The binder covers a surface of strands, helices and loops on a bacterial HicB family antitoxin, from a type II toxin-antitoxin system. Aromatic and aliphatic side chains lie there among charged ones, many of them acidic. The binder is a 63-residue minibinder that meets this surface with two helices.

Target sequence: MSSLHLTADLGFKNEKYHVGLSLVEFEEDNVTIIYSPALDLSGYGYTQSEAKQSFWEALHEFFRYTNNKKTLDKVLKELGWDIKGSKKKPKFNPPKDSDLVSINPLYNEIVNNKSYKVSREDVEFAY

Starting binder: MPKPSPRNKLMRQLLEFIQRIIEDGDANEEVAEFFLEQLEEFSEFVGDEDLEERVRDFMREFF

In silico complex, binder last:
């Protein structure tokens, strides 16, 4: 499976990291939404393919922006991630899905009120 | 008043995310345009006049 590659063309010195994230897909009035509860981030389209592309653009911009601001670790901690290890080689642990349903009101609303699908994605990012 | 749908909440969250990046002066302009145009199209499609106006107002300021 090909990973999202957010830094390949920029020649960065940063290390690459991989996390498995659940993506939630649902439809509302003929708009398809792809949502990441762990990142509180979404994409939209009239089709699944379009929504995925929109989500990938949002994902790329999230990591680009938070790395430029040097805030990725702070933002992830605020989203409930656990970051361990050394400053040079951190270990990024996303929240469990069960914890996210309890603490994320929007995710809770989706799973209780919408017909949805869940997929697992390997997300690669630079840090 | 009825609760806004999750779709509409997420669309507003995306707008706020893009606004923050632009206001910080750190926008990838091509990507920002993509999202603003997408939000304008979808807000019109779903009939969310408040969001449509907010997107158009912000696009006028940005571009």
């Amino acid at each position: 499976m090909s990973s999202l590659h957010l830094t390949a063309d920029l020649g960065f010195k940063n290390e690459k990291y991989h996390v498995g994230l659940s993506l939630v897909e649902f439809e509302e009035d003929n708009v398809t939404i792809i949502y990441s509860p762990a990142l509180d981030l979404s994409g939209y389209g009239y089709t699944q393919s379009e929504a995925k592309q929109s989500f990938w653009e949002a994902l790329h911009e999230f990591f680009r922006y938070t790395n430029n601001k040097k805030t990725l670790d702070k933002v992830l901690k605020e989203l409930g991630w656990d970051i361990k290890g050394s400053k040079k080689k951190p270990k990024f642990n996303p929240p469990k899905d069960s914890d996210l349903v309890s603490i994320n009101p929007l995710y809770n609303e989706i799973v209780n009120n919408k017909s949805y699908k869940v997929s697992r994605e390997d997300v690669e990012f630079a840090y | 008043m009825p609760k806004p749908s999750p779709r509409n909440k997420l669309m507003r969250q995306l707008l706020e995310f893009i606004q923050r990046i632009i206001e910080d002066g750190d926008a990838n302009e091509e990507v920002a345009e993509f999202f603003l145009e997408q939000l304008e199209e979808f807000s019109e499609f779903v009939g969310d006049e408040d969001l449509e106006e907010r997107v158009r107002d912000f696009m006028r300021e940005f571009f």

All structures and binding outcomes here are computational estimates, and none has been measured. Every mutation is in the binder, and each variant is made from and compared with the best design so far.

## Variant 1: Gln13Asp and Phe34Ile

Gln13, in the first helix, grazes target Asp40 and Leu106, while Phe34, in the second, rests on target Ser54 and Glu57. What do Gln13Asp and Phe34Ile do together?

Prediction: The variant is a poorer predicted binder. Asp13 puts a negative charge near target Asp40, and Ile34 makes no lasting contact. Either repulsion or lost packing could be responsible.

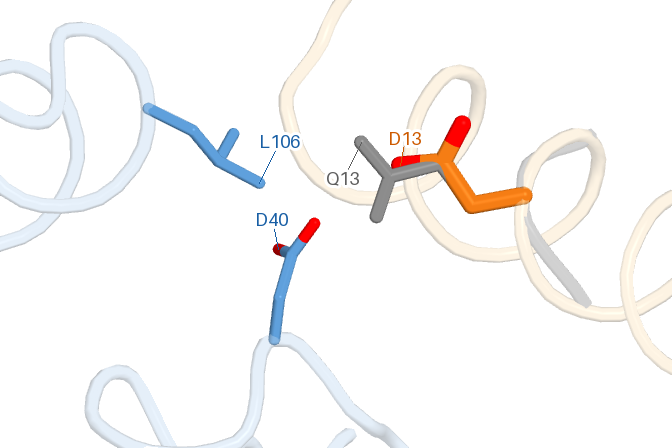
Gln13Asp beside target Asp40 and Leu106, with the old side chain gray, the new one orange and target residues blue. Only one of the repeated predictions is pictured each time, with dashes for its possible hydrogen bonds; some don't hold up in repeat predictions, and the text doesn't count them.

## Variant 2: Pro4Ala

Pro4, in the opening loop, only brushes target Glu109. Does Pro4Ala matter?

Prediction: The result is a comparable predicted binder, and Pro4 stays. Alanine is just as peripheral, so this side chain probably contributes little.

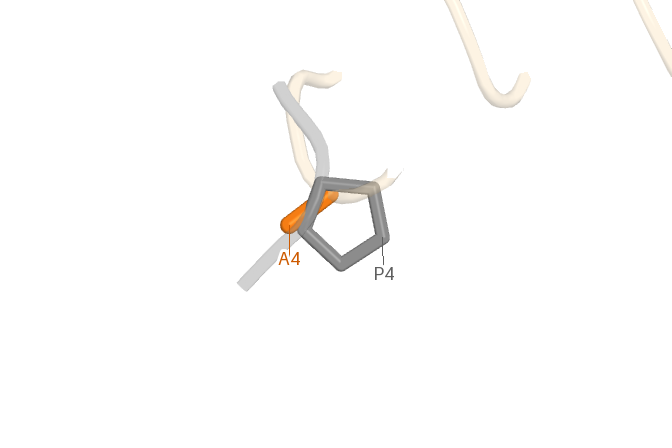
Pro4Ala, with no target residue close enough to draw.

## Variant 3: Phe42Trp

Phe42, in the second helix, lies against target Val31, Tyr44, Gly45 and Tyr46. How does the larger ring of Phe42Trp fare?

Prediction: This is a far poorer predicted binder. The complex cannot be modelled with confidence, perhaps because tryptophan is too bulky for the site.

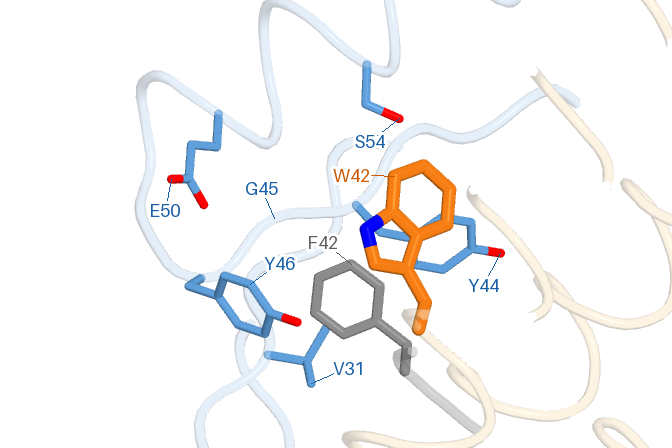
Phe42Trp with target Val31, Tyr44, Gly45 and Tyr46.

## Variant 4: Gln13Arg

Gln13 sits just at the edge of target Asp40 and Leu106. What follows from Gln13Arg?

Prediction: Arginine makes a better predicted binder and is carried forward. It packs against target Asp40 and forms a salt bridge with it. A long, positive side chain apparently suits the acid that aspartate faced with a like charge.

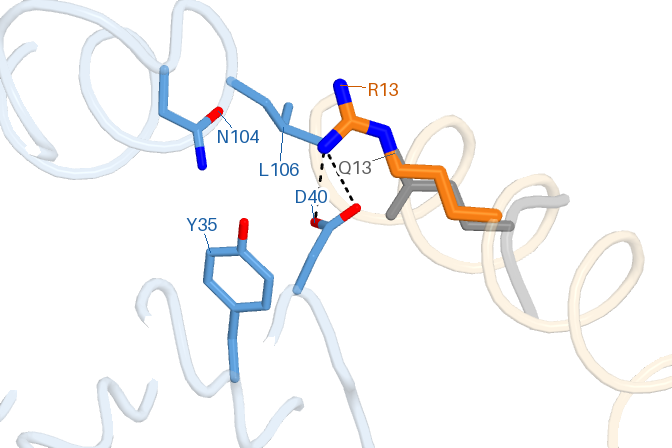
Gln13Arg with target Tyr35, Asp40, Asn104 and Leu106.

## Variant 5: Phe17Val

Phe17 extends from the first helix to target Glu61 and Phe62. What happens with the smaller side chain of Phe17Val?

Prediction: Valine gives a poorer predicted binder. It keeps no steady hold on the target, probably because it is too short to reach the helix that the ring touched.

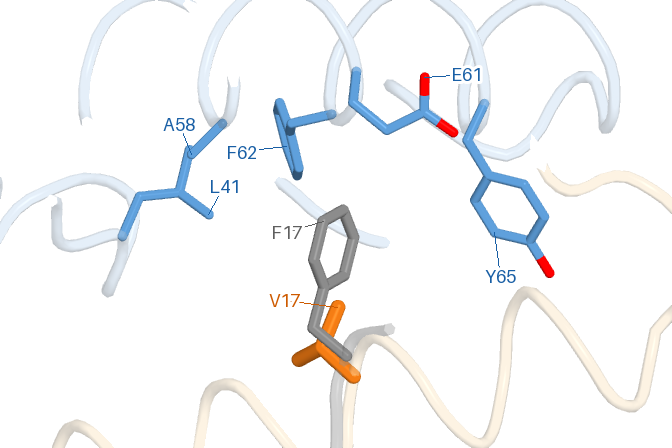
Phe17Val with target Glu61, Phe62 and Tyr65.

## Variant 6: Leu10Asp

Leu10, in the first helix, nestles among target Phe26, Tyr35, Ser42 and Leu106, and its backbone hydrogen-bonds to target Tyr44. How does this site respond to Leu10Asp?

Prediction: The variant is a much poorer predicted binder, with no reliable bound arrangement. Burying a charge among largely hydrophobic neighbours is likely to be costly.

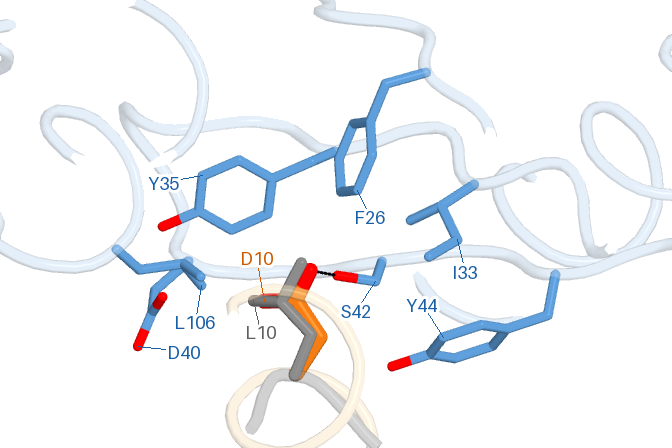
Leu10Asp with target Phe26, Tyr35, Ser42, Tyr44 and Leu106.

## Variant 7: Ser5Thr and Arg7Met

Ser5, in the opening loop, hydrogen-bonds to target Glu28. Arg7, in the first helix, lies on target Glu28, Val31 and Ile33 and forms salt bridges with Glu28 and Asp29. What comes of combining Ser5Thr and Arg7Met?

Prediction: The pair yields a better predicted binder, and both mutations are kept. Thr5 preserves the hydrogen bond. Met7 gives up the salt bridges but retains the packing and extends it to target Tyr44. Hydrophobic contact may be worth more than charge here, though neither mutation can be credited alone.

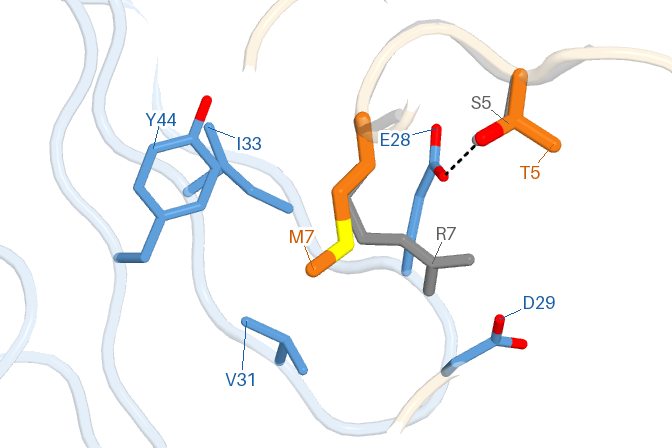
Ser5Thr and Arg7Met with target Glu28, Asp29, Val31, Ile33 and Tyr44.

## Variant 8: Phe42Trp

Phe42 still rests on target Val31, Tyr44, Gly45 and Tyr46. How does Phe42Trp fare in the updated binder?

Prediction: Again it is a far poorer predicted binder. This time tryptophan touches the same residues as phenylalanine, but binder Phe45 loses target Tyr46 and binder Phe34 loses target Glu57. The larger ring may unsettle the second helix.

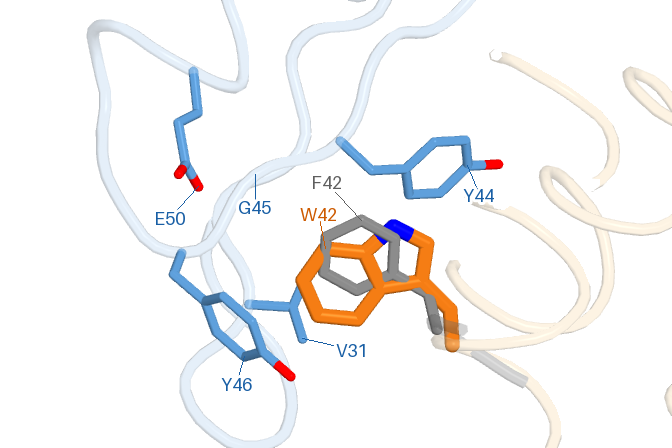
Phe42Trp with target Val31, Tyr44, Gly45, Tyr46 and Glu50.

## Variant 9: Ile21Pro

Ile21, late in the first helix, leans on target Glu61 and Tyr65. What does Ile21Pro do?

Prediction: The variant is about as good a predicted binder and is not adopted. Pro21 keeps target Tyr65 but loses Glu61. Proline often disrupts helices, so its position near the helix end may limit the cost.

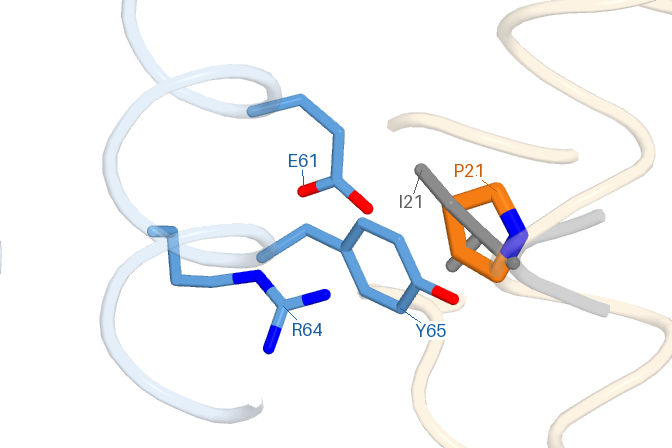
Ile21Pro with target Glu61, Arg64 and Tyr65.

## Variant 10: Thr5Tyr

Thr5 hydrogen-bonds to target Glu28. Both threonine and tyrosine carry a hydroxyl, so how does Thr5Tyr compare?

Prediction: Tyrosine makes a much poorer predicted binder. It lies against target Glu28 without the hydrogen bond. Serine and threonine hold their hydroxyl near the backbone, and that is probably where this acid needs it.

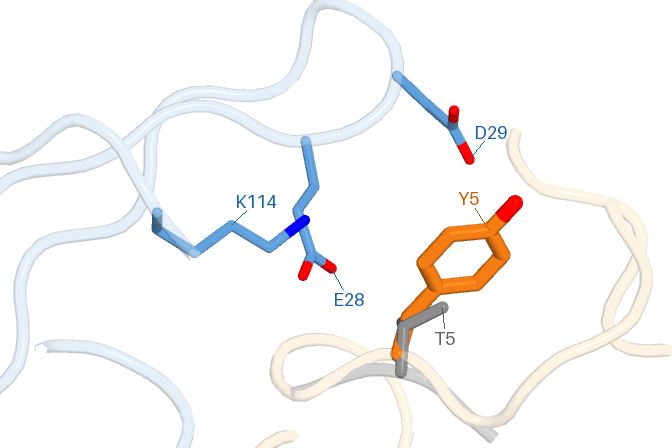
Thr5Tyr with target Glu28, Asp29 and Lys114.

## Variant 11: Arg20Lys and Val46Leu

Arg20, in the first helix, skims target Tyr65, and Val46, in the second, touches target Asp29. What is the effect of Arg20Lys with Val46Leu?

Prediction: Together they give a poorer predicted binder. Both new side chains keep the old partners, so the contacts neither explain the decline nor single out a cause.

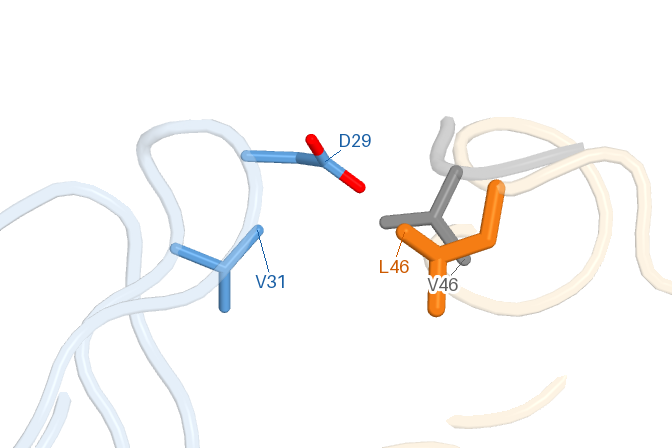
Val46Leu with target Asp29 and Val31.

## Variant 12: Phe34Leu

Phe34 covers Ser54 and Glu57 on a target helix. What changes with Phe34Leu alone?

Prediction: A poorer predicted binder results. Leu34 loses target Ser54 and only grazes Glu57. Like isoleucine earlier, it seems unable to cover as much as a flat ring does.

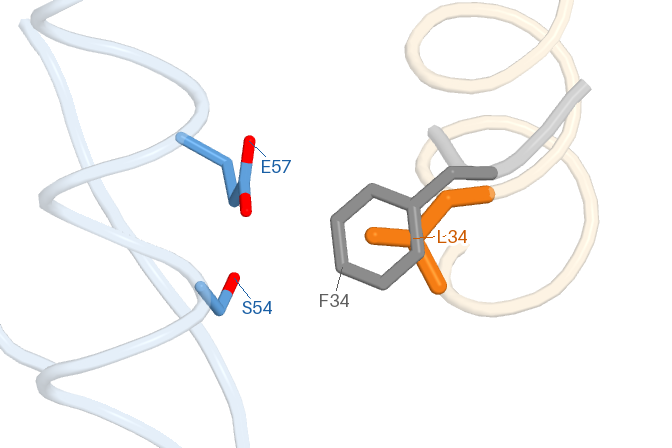
Phe34Leu with target Ser54 and Glu57.

## Variant 13: Met7Leu

Met7 packs against target Glu28, Val31, Ile33 and Tyr44. How does the similarly sized side chain of Met7Leu compare?

Prediction: The leucine variant is a poorer predicted binder. It has the same partners, so the contacts offer no explanation. Methionine's flexible, unbranched chain may simply fit more closely.

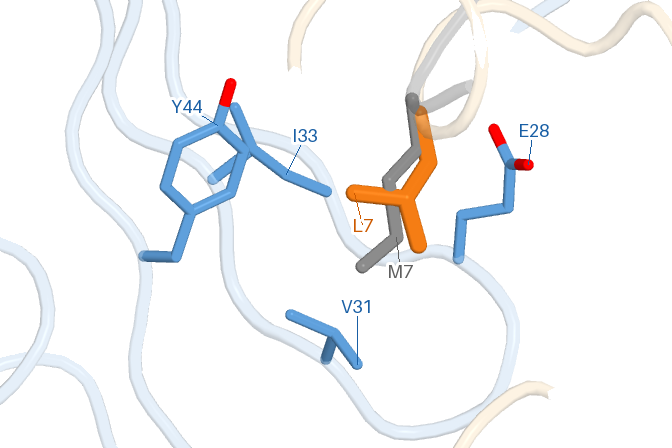
Met7Leu with target Glu28, Val31, Ile33 and Tyr44.

## Variant 14: Phe35Leu

Phe35, in the second helix, sits against target Glu57 and Ala58. What does Phe35Leu bring?

Prediction: This variant is a better predicted binder and becomes the best design so far. Leu35 keeps only target Ala58, but hydrogen bonds appear elsewhere, from binder Arg13 to target Asn104 and from the backbone of binder Asn28 to target Glu61. The smaller side chain may let the binder settle more comfortably.

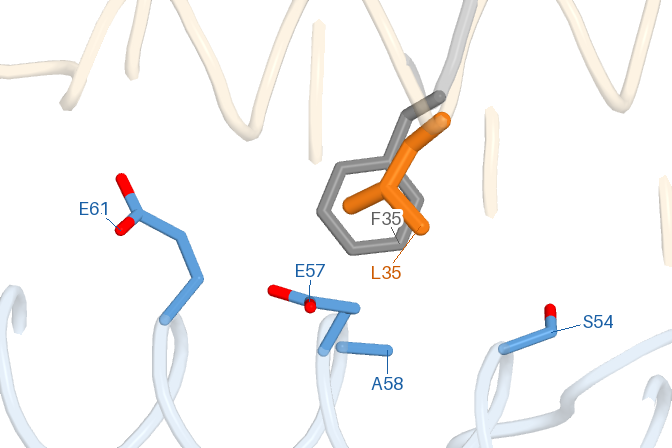
Phe35Leu with target Ser54, Glu57, Ala58 and Glu61.

## Variant 15: Phe34Tyr

Phe34 remains on target Ser54 and Glu57. Does the added hydroxyl of Phe34Tyr make a difference?

Prediction: Tyrosine gives an equivalent predicted binder, and Phe34 stays. Tyr34 holds both contacts, which supports the idea that the aromatic ring is what counts here.

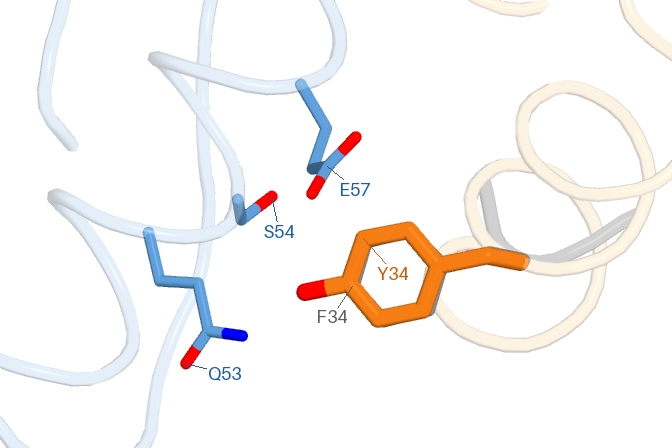
Phe34Tyr with target Gln53, Ser54 and Glu57.

## Variant 16: Ala27Val and Phe42Tyr

Ala27, in the loop between the helices, brushes target Glu61 and Arg64. Phe42 contacts target Val31, Tyr44, Gly45 and Tyr46. How do Ala27Val and Phe42Tyr fare together?

Prediction: The combination is a far poorer predicted binder. Val27 stays peripheral, while Tyr42 keeps only target Tyr44 and gains a backbone hydrogen bond to it. A tight site at position 42 would fit the tryptophan results, but a role for Val27 cannot be excluded.

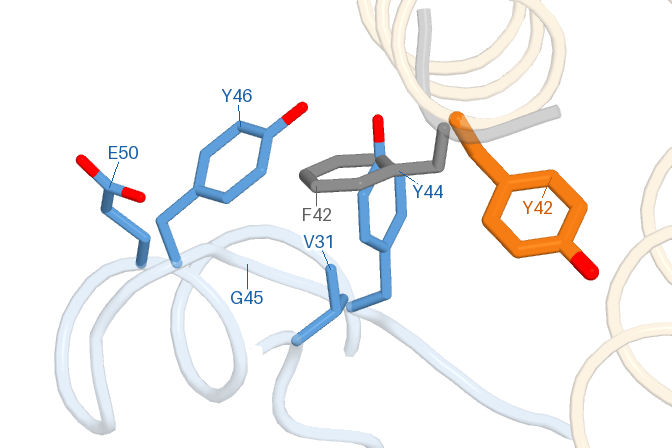
Phe42Tyr with target Val31, Tyr44, Gly45 and Tyr46.

## Variant 17: Leu39Pro

Leu39, midway along the second helix, makes only glancing contact with target Tyr44. What happens with Leu39Pro?

Prediction: Proline here makes a much poorer predicted binder. Pro39 packs against target Tyr44 and Tyr46, but binder Met7 loses target Tyr44, and binder Glu30 comes near the like-charged target Glu61. A mid-helix proline probably distorts the helix and shifts the binder.

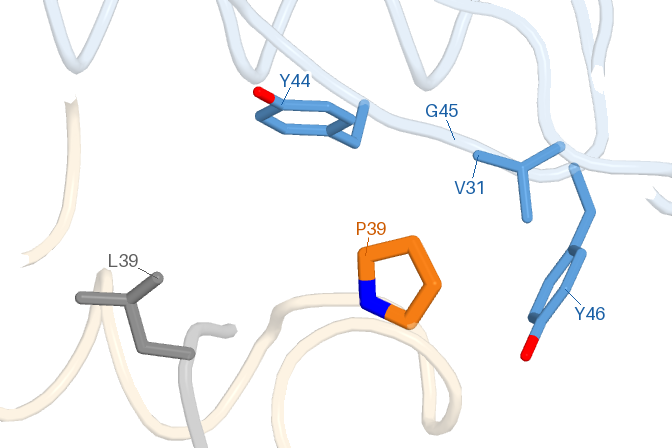
Leu39Pro with target Val31, Tyr44, Gly45 and Tyr46, the old binder laid onto the new pose.

## Variant 18: Phe45Lys

Phe45, further along the second helix, touches target Val31 and Tyr46. What does a charge do here, as in Phe45Lys?

Prediction: The variant is a similar predicted binder and is not kept. Lys45 holds both contacts and adds target Asn30. Its hydrocarbon stem can probably stand in for the ring.

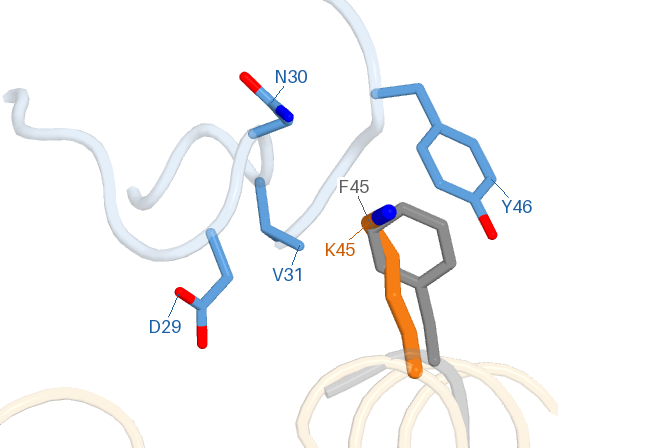
Phe45Lys with target Asp29, Asn30, Val31 and Tyr46.

## Variant 19: Phe45His

Phe45His puts a smaller, polar ring in place of the one resting on target Val31 and Tyr46. How does it compare?

Prediction: Histidine gives neither a better nor a poorer predicted binder, so Phe45 remains. His45 keeps both contacts and hydrogen-bonds to the backbone of target Asp29. The position appears tolerant as long as the packing survives.

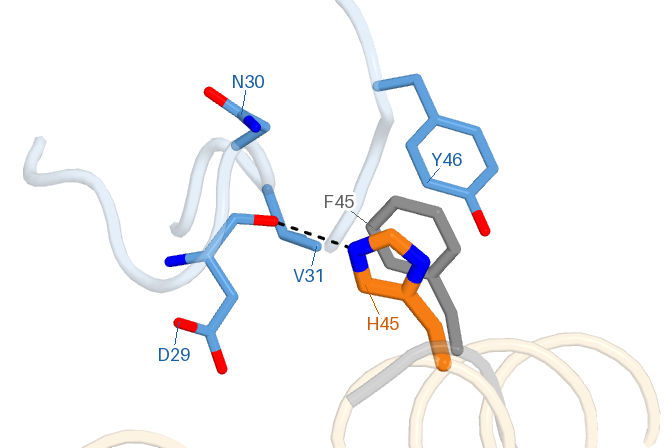
Phe45His with target Asp29, Asn30, Val31 and Tyr46.

## What this target wants

The best design overall is variant 14, which carries Ser5Thr, Arg7Met, Gln13Arg and Phe35Leu. It is a far better predicted binder than the starting design, and its interface is modelled with confidence.

Final binder: MPKPTPMNKLMRRLLEFIQRIIEDGDANEEVAEFLLEQLEEFSEFVGDEDLEERVRDFMREFF

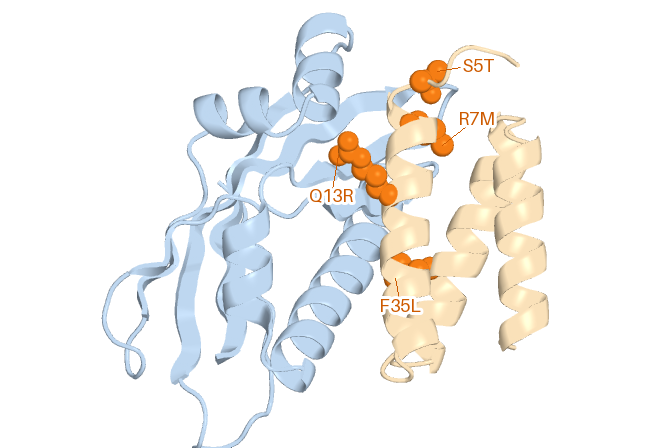
The final complex, with the target pale blue, the binder pale orange and side chains that differ from the start as orange spheres.

The predictions favor a hydrophobic centre, with binder Leu10 against target Phe26, Tyr35 and Leu106, and binder Met7 and Phe42 around target Val31 and Tyr44. Shape matters as well, since methionine is preferred to leucine at position 7 and phenylalanine to tryptophan at 42. Along the target helix that runs through Ser54, Ala58 and Phe62, they favor phenylalanine at binder position 17, an aromatic ring at 34 and the smaller leucine at 35.

Around that centre, they favor arginine at binder position 13 to pair with target Asp40, and a short hydroxyl side chain at 5 for target Glu28. Positions 4, 21 and 45 tolerate the substitutions tried. The changes they disfavor most are a buried acid at 10, tyrosine at 5, extra bulk at 42 and proline in the middle of the second helix.